# Substitutions in a nanobody designed against a streptococcal YehR family protein

The starting design is a 123-residue nanobody (VHH) modelled against a YehR family protein from Streptococcus, whose sequence here may represent a single domain.

Target: MIVEYQGDKILSTDSTSVIYYEGAGLPKEQLKKVIDEYDKKFKDVKGFSHSAEYKDDYVVEKTKIDYTKADLKELQENQLIATQENQNVDYIGYKTTLKTFKSNGFKEVKDGKFEELK

Starting design: QVKLEESGGGSVQAGGSLRLSCAASGHLPFVLSWGWFRQVPGKEREGVARIAAIDGRTWYADSVRDRFTISQDNAKNTVYLQMNSLKLEDTAIYYCTLPYLELDFGLKLYYVWGQGTQVTVSS

Modelled complex:
Amino acid sequence: MIVEYQGDKILSTDSTSVIYYEGAGLPKEQLKKVIDEYDKKFKDVKGFSHSAEYKDDYVVEKTKIDYTKADLKELQENQLIATQENQNVDYIGYKTTLKTFKSNGFKEVKDGKFEELK
Amino acid sequence: QVKLEESGGGSVQAGGSLRLSCAASGHLPFVLSWGWFRQVPGKEREGVARIAAIDGRTWYADSVRDRFTISQDNAKNTVYLQMNSLKLEDTAIYYCTLPYLELDFGLKLYYVWGQGTQVTVSS
Repeated sequence: MIVEYQGDKILSTDSTSVIYYEGAGLPKEQLKKVIDEYDKKFKDVKGFSHSAEYKDDYVVEKTKIDYTKADLKELQENQLIATQENQNVDYIGYKTTLKTFKSNGFKEVKDGKFEELK
Repeated sequence: QVKLEESGGGSVQAGGSLRLSCAASGHLPFVLSWGWFRQVPGKEREGVARIAAIDGRTWYADSVRDRFTISQDNAKNTVYLQMNSLKLEDTAIYYCTLPYLELDFGLKLYYVWGQGTQVTVSS
């Protein structure tokens, strides 16, 4: 997980996730159908990009959001970001996001880079 | 946060039928599958049935094949387990589970488990 920011304003996020087929409770074929529908639904959302690499036992999923190009309301309406607490916020706060990552078992390993604790 | 509530358990004589329900509440962006598991106290939890949300494909444990039927109602965010021709060995606590994907800066896998519902089969 890589976060680009200026002051408390998040500019972009770059996330990599691993999803095991066994963990998903689905064979590769069914999981791919779900992710393909996700791709089709959101491929035209400005500032949002997604890719998936399917391996034998898992998929490597990558999500990138450029908040300088994205419409924050469109992202929220499509559930591509959380709609929490700050109803009048025109940006995603870095300090608040950092607290959320730490409470969810991530640690900052470098400025703007986060890794999940095992 | 997603929560699951099971219902439909109870006592029935061998050869009888029960229908379990599991309803999800909260926001559910990308449900992957619904699963039913069962556990006899002191034994390991075992899978009973699973249904893929995207296309309705089903999987069953050999011990329940042709007697149990899993189905889903996506409009109600609910899964069902129709249990027919019940046997004494079907006595257990039945749990539903829900793996789903949620976007949290990236697609992440989450699991939810219900609290369980007792099924007791008597002769």

All structures and binding outcomes below are predicted by computation, and none is measured. Residues are numbered sequentially along each chain, not by an antibody scheme.

The binder's CDR1 and CDR2 lie along the target's helical surface from A24 to F42 and the short loop within that stretch. Binder F30, L32, I54 and W59 supply nonpolar contact, while R50 hydrogen-bonds to the backbone of target G25 and D55 pairs with target K33. CDR3 reaches the target's strands, where the backbone of binder L107 bonds to target S17 and E61.

## L109V/Y110R

In CDR3, L109 rests against target G23 and A24, and Y110 makes no lasting contact. The pair counts as a predicted gain in binding and becomes the running best.

V109 keeps only A24, and R110 is also free of steady contact. Elsewhere, binder A52 meets target Q30 and the backbone of binder F105 bonds to target S15, while binder L32 loses target L31. The loops may settle more favorably, but neither substitution can be credited separately.

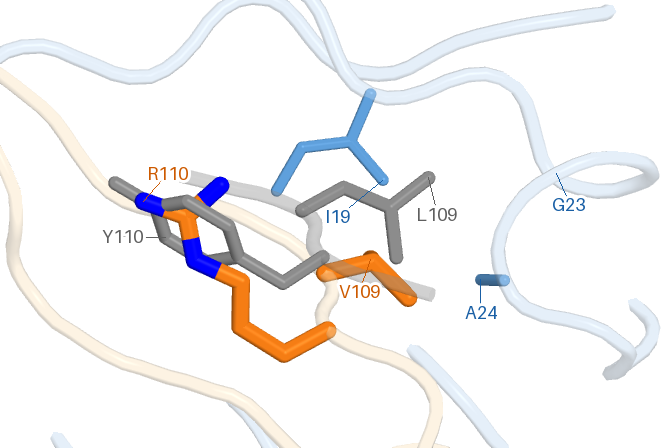
L109V/Y110R near target I19, G23 and A24, with old side chains in gray, new ones in orange and target residues in blue. Here and below, any dashes link polar atoms that lie close in one sampled model; the text follows the consensus of the predictions, so the two can differ.

## P99R

Binder P99, at the base of CDR3, only grazes target A24. Arginine here tends to worsen predicted binding severely, and the running best stands.

R99 reaches target A24 and G25, but binder S33, R50 and A52 lose their packing against target L26, G25 and Q30, respectively. The long side chain probably displaces its neighbors, and losing proline's rigidity may add to the cost.

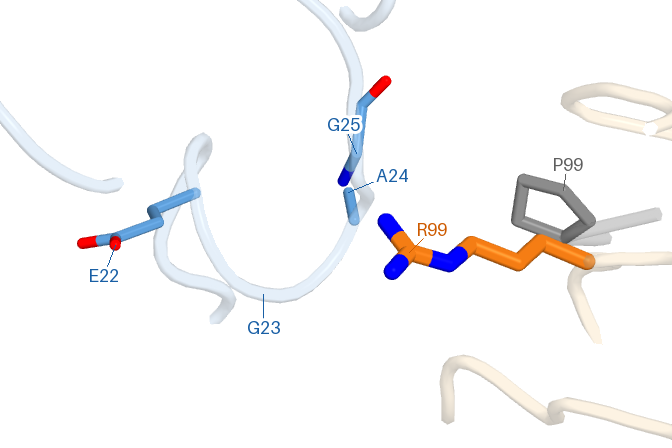
P99R beside target E22, G23, A24 and G25.

## L32F/L107I

L32 in CDR1 sits among target A24, L26 and V34. L107 in CDR3 lies against target Y38, H50 and E61, bonding to E61 through its backbone. Taken together, the substitutions appear to disfavor binding strongly in the prediction and are dropped.

The model no longer places the binder reliably. Both sites remain hydrophobic, which suggests a problem of shape, from either the larger ring or isoleucine's branch near the backbone.

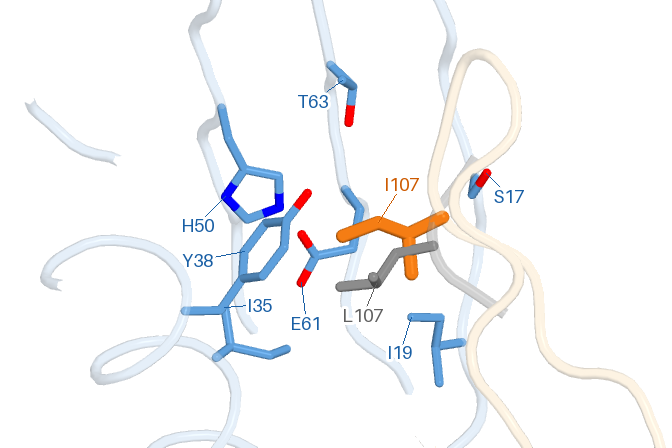
L107I among target S17, I19, I35, Y38, H50, E61 and T63.

## H27N/I54L

H27 in CDR1 brushes target Q79, and I54 in CDR2 covers target Q30, K33 and V34. Were the binder to take on both substitutions, predicted binding would hardly change, so the running best is retained.

N27 stays marginal. L54 keeps K33 and V34 but gives up Q30, and binder L32 regains target L31. An aliphatic side chain of the same size seems to serve equally well at 54.

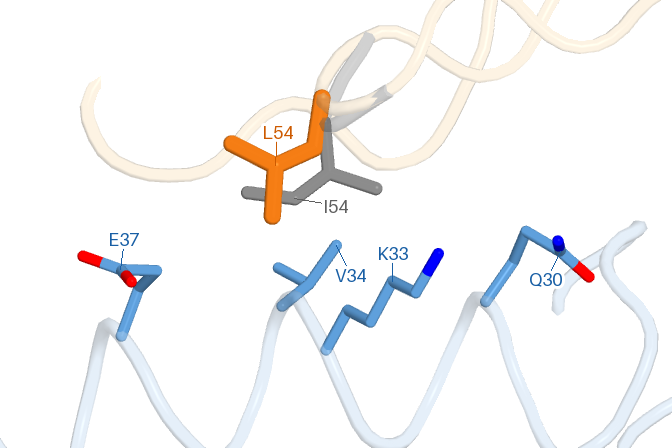
I54L with target Q30, K33, V34 and E37.

## D104K

Binder D104, in CDR3, makes only glancing contact with target N104. The charge reversal rates as neutral for predicted binding and is not carried forward.

K104 is just as peripheral, which probably explains the tolerance. Binder K108 gains a salt bridge to target E116, while binder F105 loses its backbone bond to target S15.

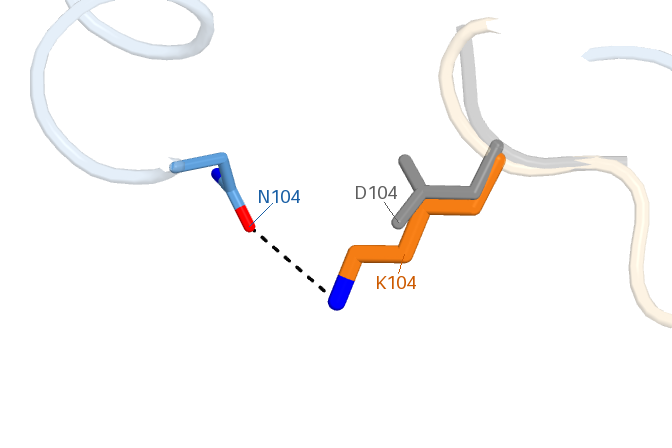
Binder D104K next to target N104.

## L32I/D104G

Binder L32 contacts target A24, L26 and V34, while binder D104 lies at the edge of the interface. This pair tends to weaken predicted binding sharply and is set aside.

I32 touches target L26 and L31 but loses A24 and V34, and binder A52 and I54 both leave target Q30. G104 skims target M1, I81, A82 and F101. A poorer fit at 32 is plausible, although glycine could also loosen CDR3.

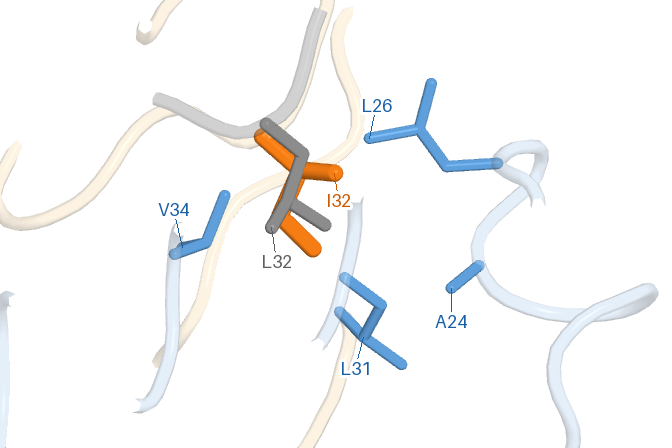
L32I among target A24, L26, L31 and V34.

## L103T

L103 in CDR3 lies against target F48, T63 and L80. Taken on its own, threonine appears to favor binding in the prediction. It joins L109V/Y110R in the new running best.

T103 contacts target Y38 and hydrogen-bonds to the backbone of target Q79. Binder F105 forms a backbone-to-backbone bond with target L80 and trades target M1 for I81, while binder D104 meets target A82. The smaller, hydroxyl-bearing side chain probably lets CDR3 draw alongside this target loop and satisfy its backbone polar groups.

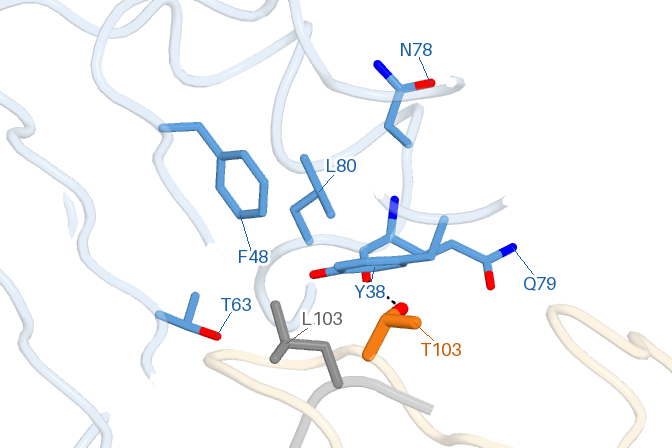
L103T with target Y38, F48, T63, N78, Q79 and L80.

## I54V/F105Y

Binder I54 covers target Q30, K33 and V34. F105 in CDR3 nestles against target T13, I81, A82 and F101, with backbone bonds to target S15 and L80. Adopting both substitutions would leave predicted binding about the same, and the running best stays.

V54 retains K33 and V34. Y105 retains I81, F101 and both backbone bonds. These conserved contacts may be the ones that matter most at each site.

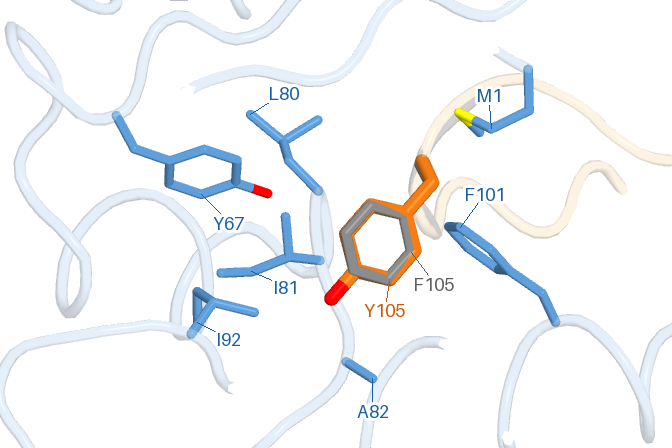
F105Y with target M1, Y67, L80, I81, A82, I92 and F101.

## L32F/K108L

Binder L32 occupies the patch formed by target A24, L26 and V34, and K108 in CDR3 forms a salt bridge with target E116. The pair amounts to a large predicted loss of binding and is discarded.

No dependable binding arrangement emerges. L32F now features in two such results, suggesting that the ring is too bulky, though removing the lysine's charge may contribute.

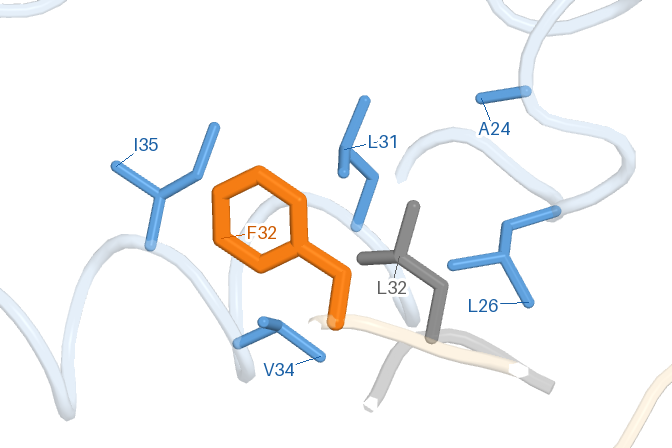
L32F among target A24, L26, L31, V34 and I35.

## L32R/F105P

Binder L32 provides nonpolar contact with target A24, L26 and V34, while binder F105 combines ring packing with backbone bonds to target S15 and L80. These substitutions tend to reduce predicted binding drastically and are not kept.

The model cannot settle on a complex. Arginine would put charge into a hydrophobic patch, and proline removes a backbone hydrogen-bond donor and constrains the loop. Either could be enough.

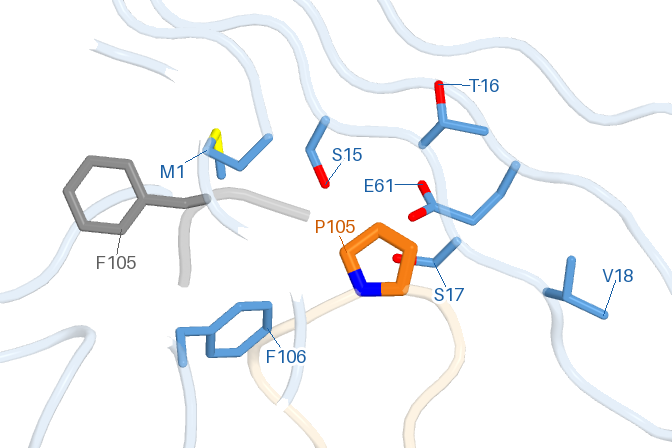
F105P, with the variant laid onto the earlier design's pose, near target M1, S15, T16, S17, V18, E61 and F106.

## F105L

The ring of binder F105 contacts target T13, I81, A82 and F101. On its own, leucine appears to be binding-neutral in the prediction, leaving the running best in place.

L105 touches target M1, I81 and F101 and preserves the backbone bonds to target S15 and L80. Aromaticity therefore seems unnecessary here. The salt bridge from binder K108 to target E116 disappears with no evident net cost.

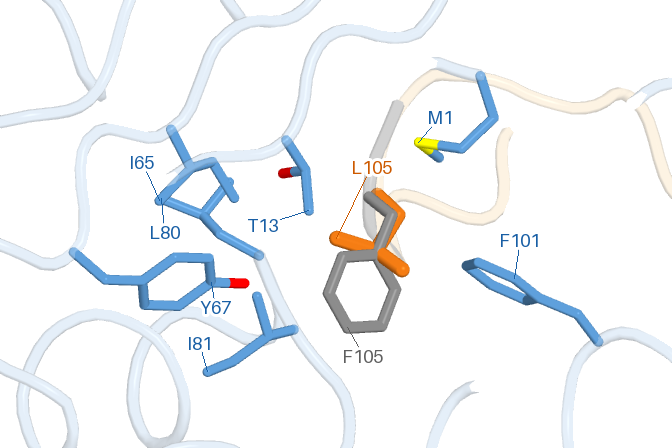
F105L with target M1, T13, I65, Y67, L80, I81 and F101.

## L107H

Binder L107 now sits between target I35, Y38, H50 and E61, with its backbone bonded to E61. Were histidine to replace it, the result would be a major loss of predicted binding, so leucine stays.

The binder's placement becomes uncertain. Despite the polar residues nearby, this site probably needs leucine's nonpolar bulk and shape, which a flat, polar imidazole does not supply.

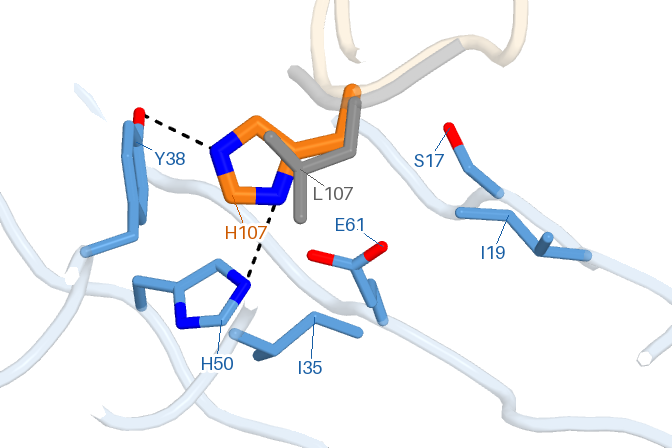
L107H among target S17, I19, I35, Y38, H50 and E61.

## I54W

Binder I54 rests on the target helix at Q30, K33 and V34. Tryptophan rates as a heavy loss for predicted binding and is not adopted.

The prediction yields no trustworthy complex. Since designs with leucine or valine here hold their ground, the indole is probably too large to fit between CDR2 and the helix.

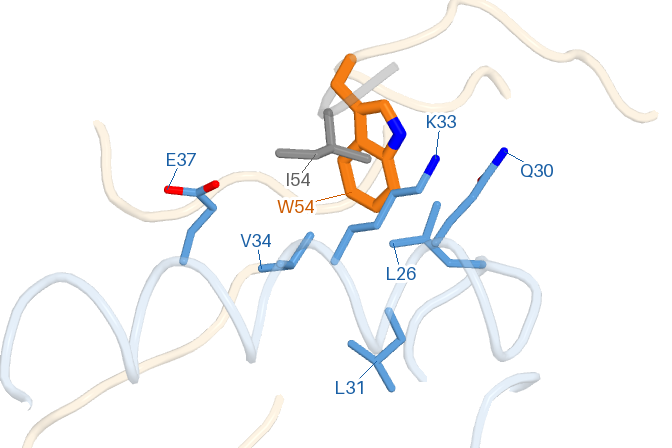
I54W with target L26, Q30, L31, K33, V34 and E37.

## L32I/L107G

Binder L32 meets target A24, L26 and V34, and binder L107 meets target I35, Y38, H50 and E61. Changing both tends to worsen predicted binding greatly, and the running best is unchanged.

No well-defined pose remains. Glycine would empty the site at 107, and L32I has already appeared in a much weaker prediction, so both may contribute.

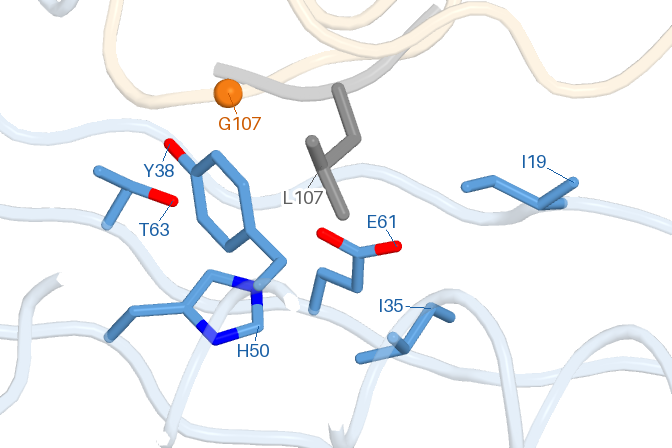
L107G near target I19, I35, Y38, H50, E61 and T63.

## I54G

The side chain of binder I54 spans target Q30, K33 and V34. Taken alone, its removal appears to disfavor binding strongly in the model, and isoleucine is retained.

G54 holds no lasting contact, and the binder shifts. Its S33 and R50 bond to the backbone of target A24 and E22, but its F30 loses target F42 and its L32 loses target V34. Together with I54W, this suggests that a medium-sized side chain at 54 helps seat both CDR1 and CDR2.

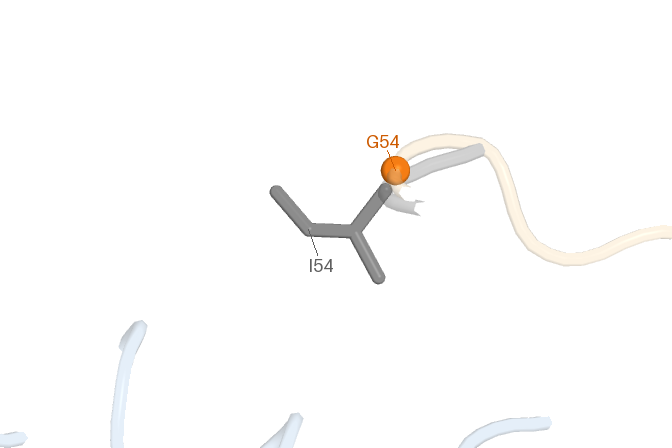
I54G, with the old binder laid onto the new pose and no target residue close enough to be drawn.

## L101V

Binder L101, in CDR3, lightly touches target I19, V34 and I35. With valine in its place, predicted binding would fall steeply, so the substitution is left out.

V101 has no steady target contact. Binder F30 loses target V34, and binder A52 and I54 lose target Q30, despite scattered gains elsewhere. The light original contacts do not explain so large an effect; leucine may also support the shape of CDR3.

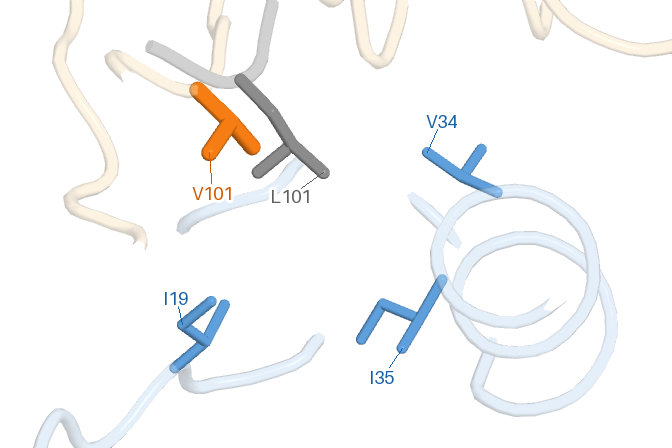
Binder L101V near target I19, V34 and I35.

## D55E/R110S

D55 in CDR2 hydrogen-bonds to target Q30 and forms a salt bridge with target K33, while R110 in CDR3 just reaches target N104. The pair counts as a severe predicted loss of binding and is not carried forward.

The model finds no convincing placement. Glutamate preserves the charge, but its extra length may misalign both polar contacts. A role for R110S cannot be excluded.

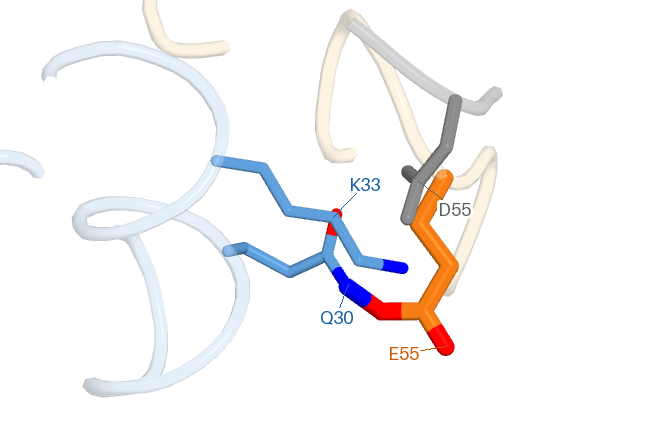
D55E beside target Q30 and K33.

## The final design and what the target favors

The best design overall carries L103T/L109V/Y110R. Its predicted binding is far better than that of the start, and its interface is modelled with moderate confidence.

Final design: QVKLEESGGGSVQAGGSLRLSCAASGHLPFVLSWGWFRQVPGKEREGVARIAAIDGRTWYADSVRDRFTISQDNAKNTVYLQMNSLKLEDTAIYYCTLPYLETDFGLKVRYVWGQGTQVTVSS

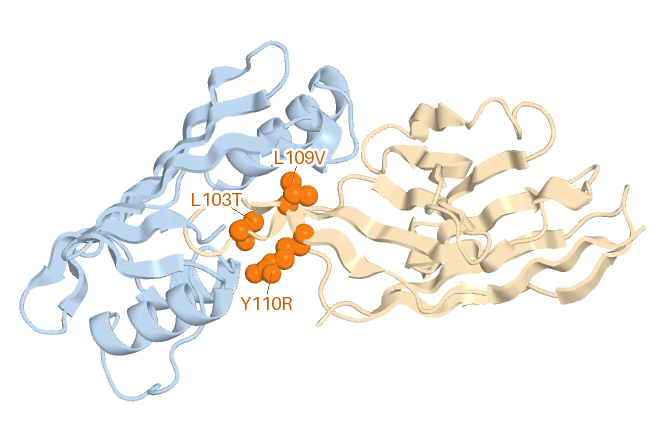
The final complex, with the target in pale blue, the binder in pale orange and the side chains that differ from the start as orange spheres.

The predictions favor closely sized aliphatic side chains against the target's helical surface. At binder position 54, isoleucine, leucine or valine suits target K33 and V34, whereas glycine and tryptophan do not. Leucine is favored at binder 107, against target I35 and Y38, and over valine at binder 101. It is also the safest choice at binder 32, facing target A24, L26 and V34, although every replacement there comes with a second substitution. With the same caveat, aspartate is preferred at binder 55, facing target Q30 and K33. Binder F30, R50, W59 and Y111 add contacts but are untested.

Along the target loop from Q79 to A82, the predictions favor threonine over leucine at binder 103, with a hydrogen bond to the target backbone. Binder 105 accepts phenylalanine, tyrosine or leucine, each keeping backbone bonds to target S15 and L80. Valine at 109 and arginine at 110 are favored as a pair, while binder 27 and 104 tolerate the polar replacements tried. The changes to avoid are arginine at binder 99, histidine at 107, probably proline at 105, and large shifts in size or shape at the nonpolar positions 32, 54, 101 and 107.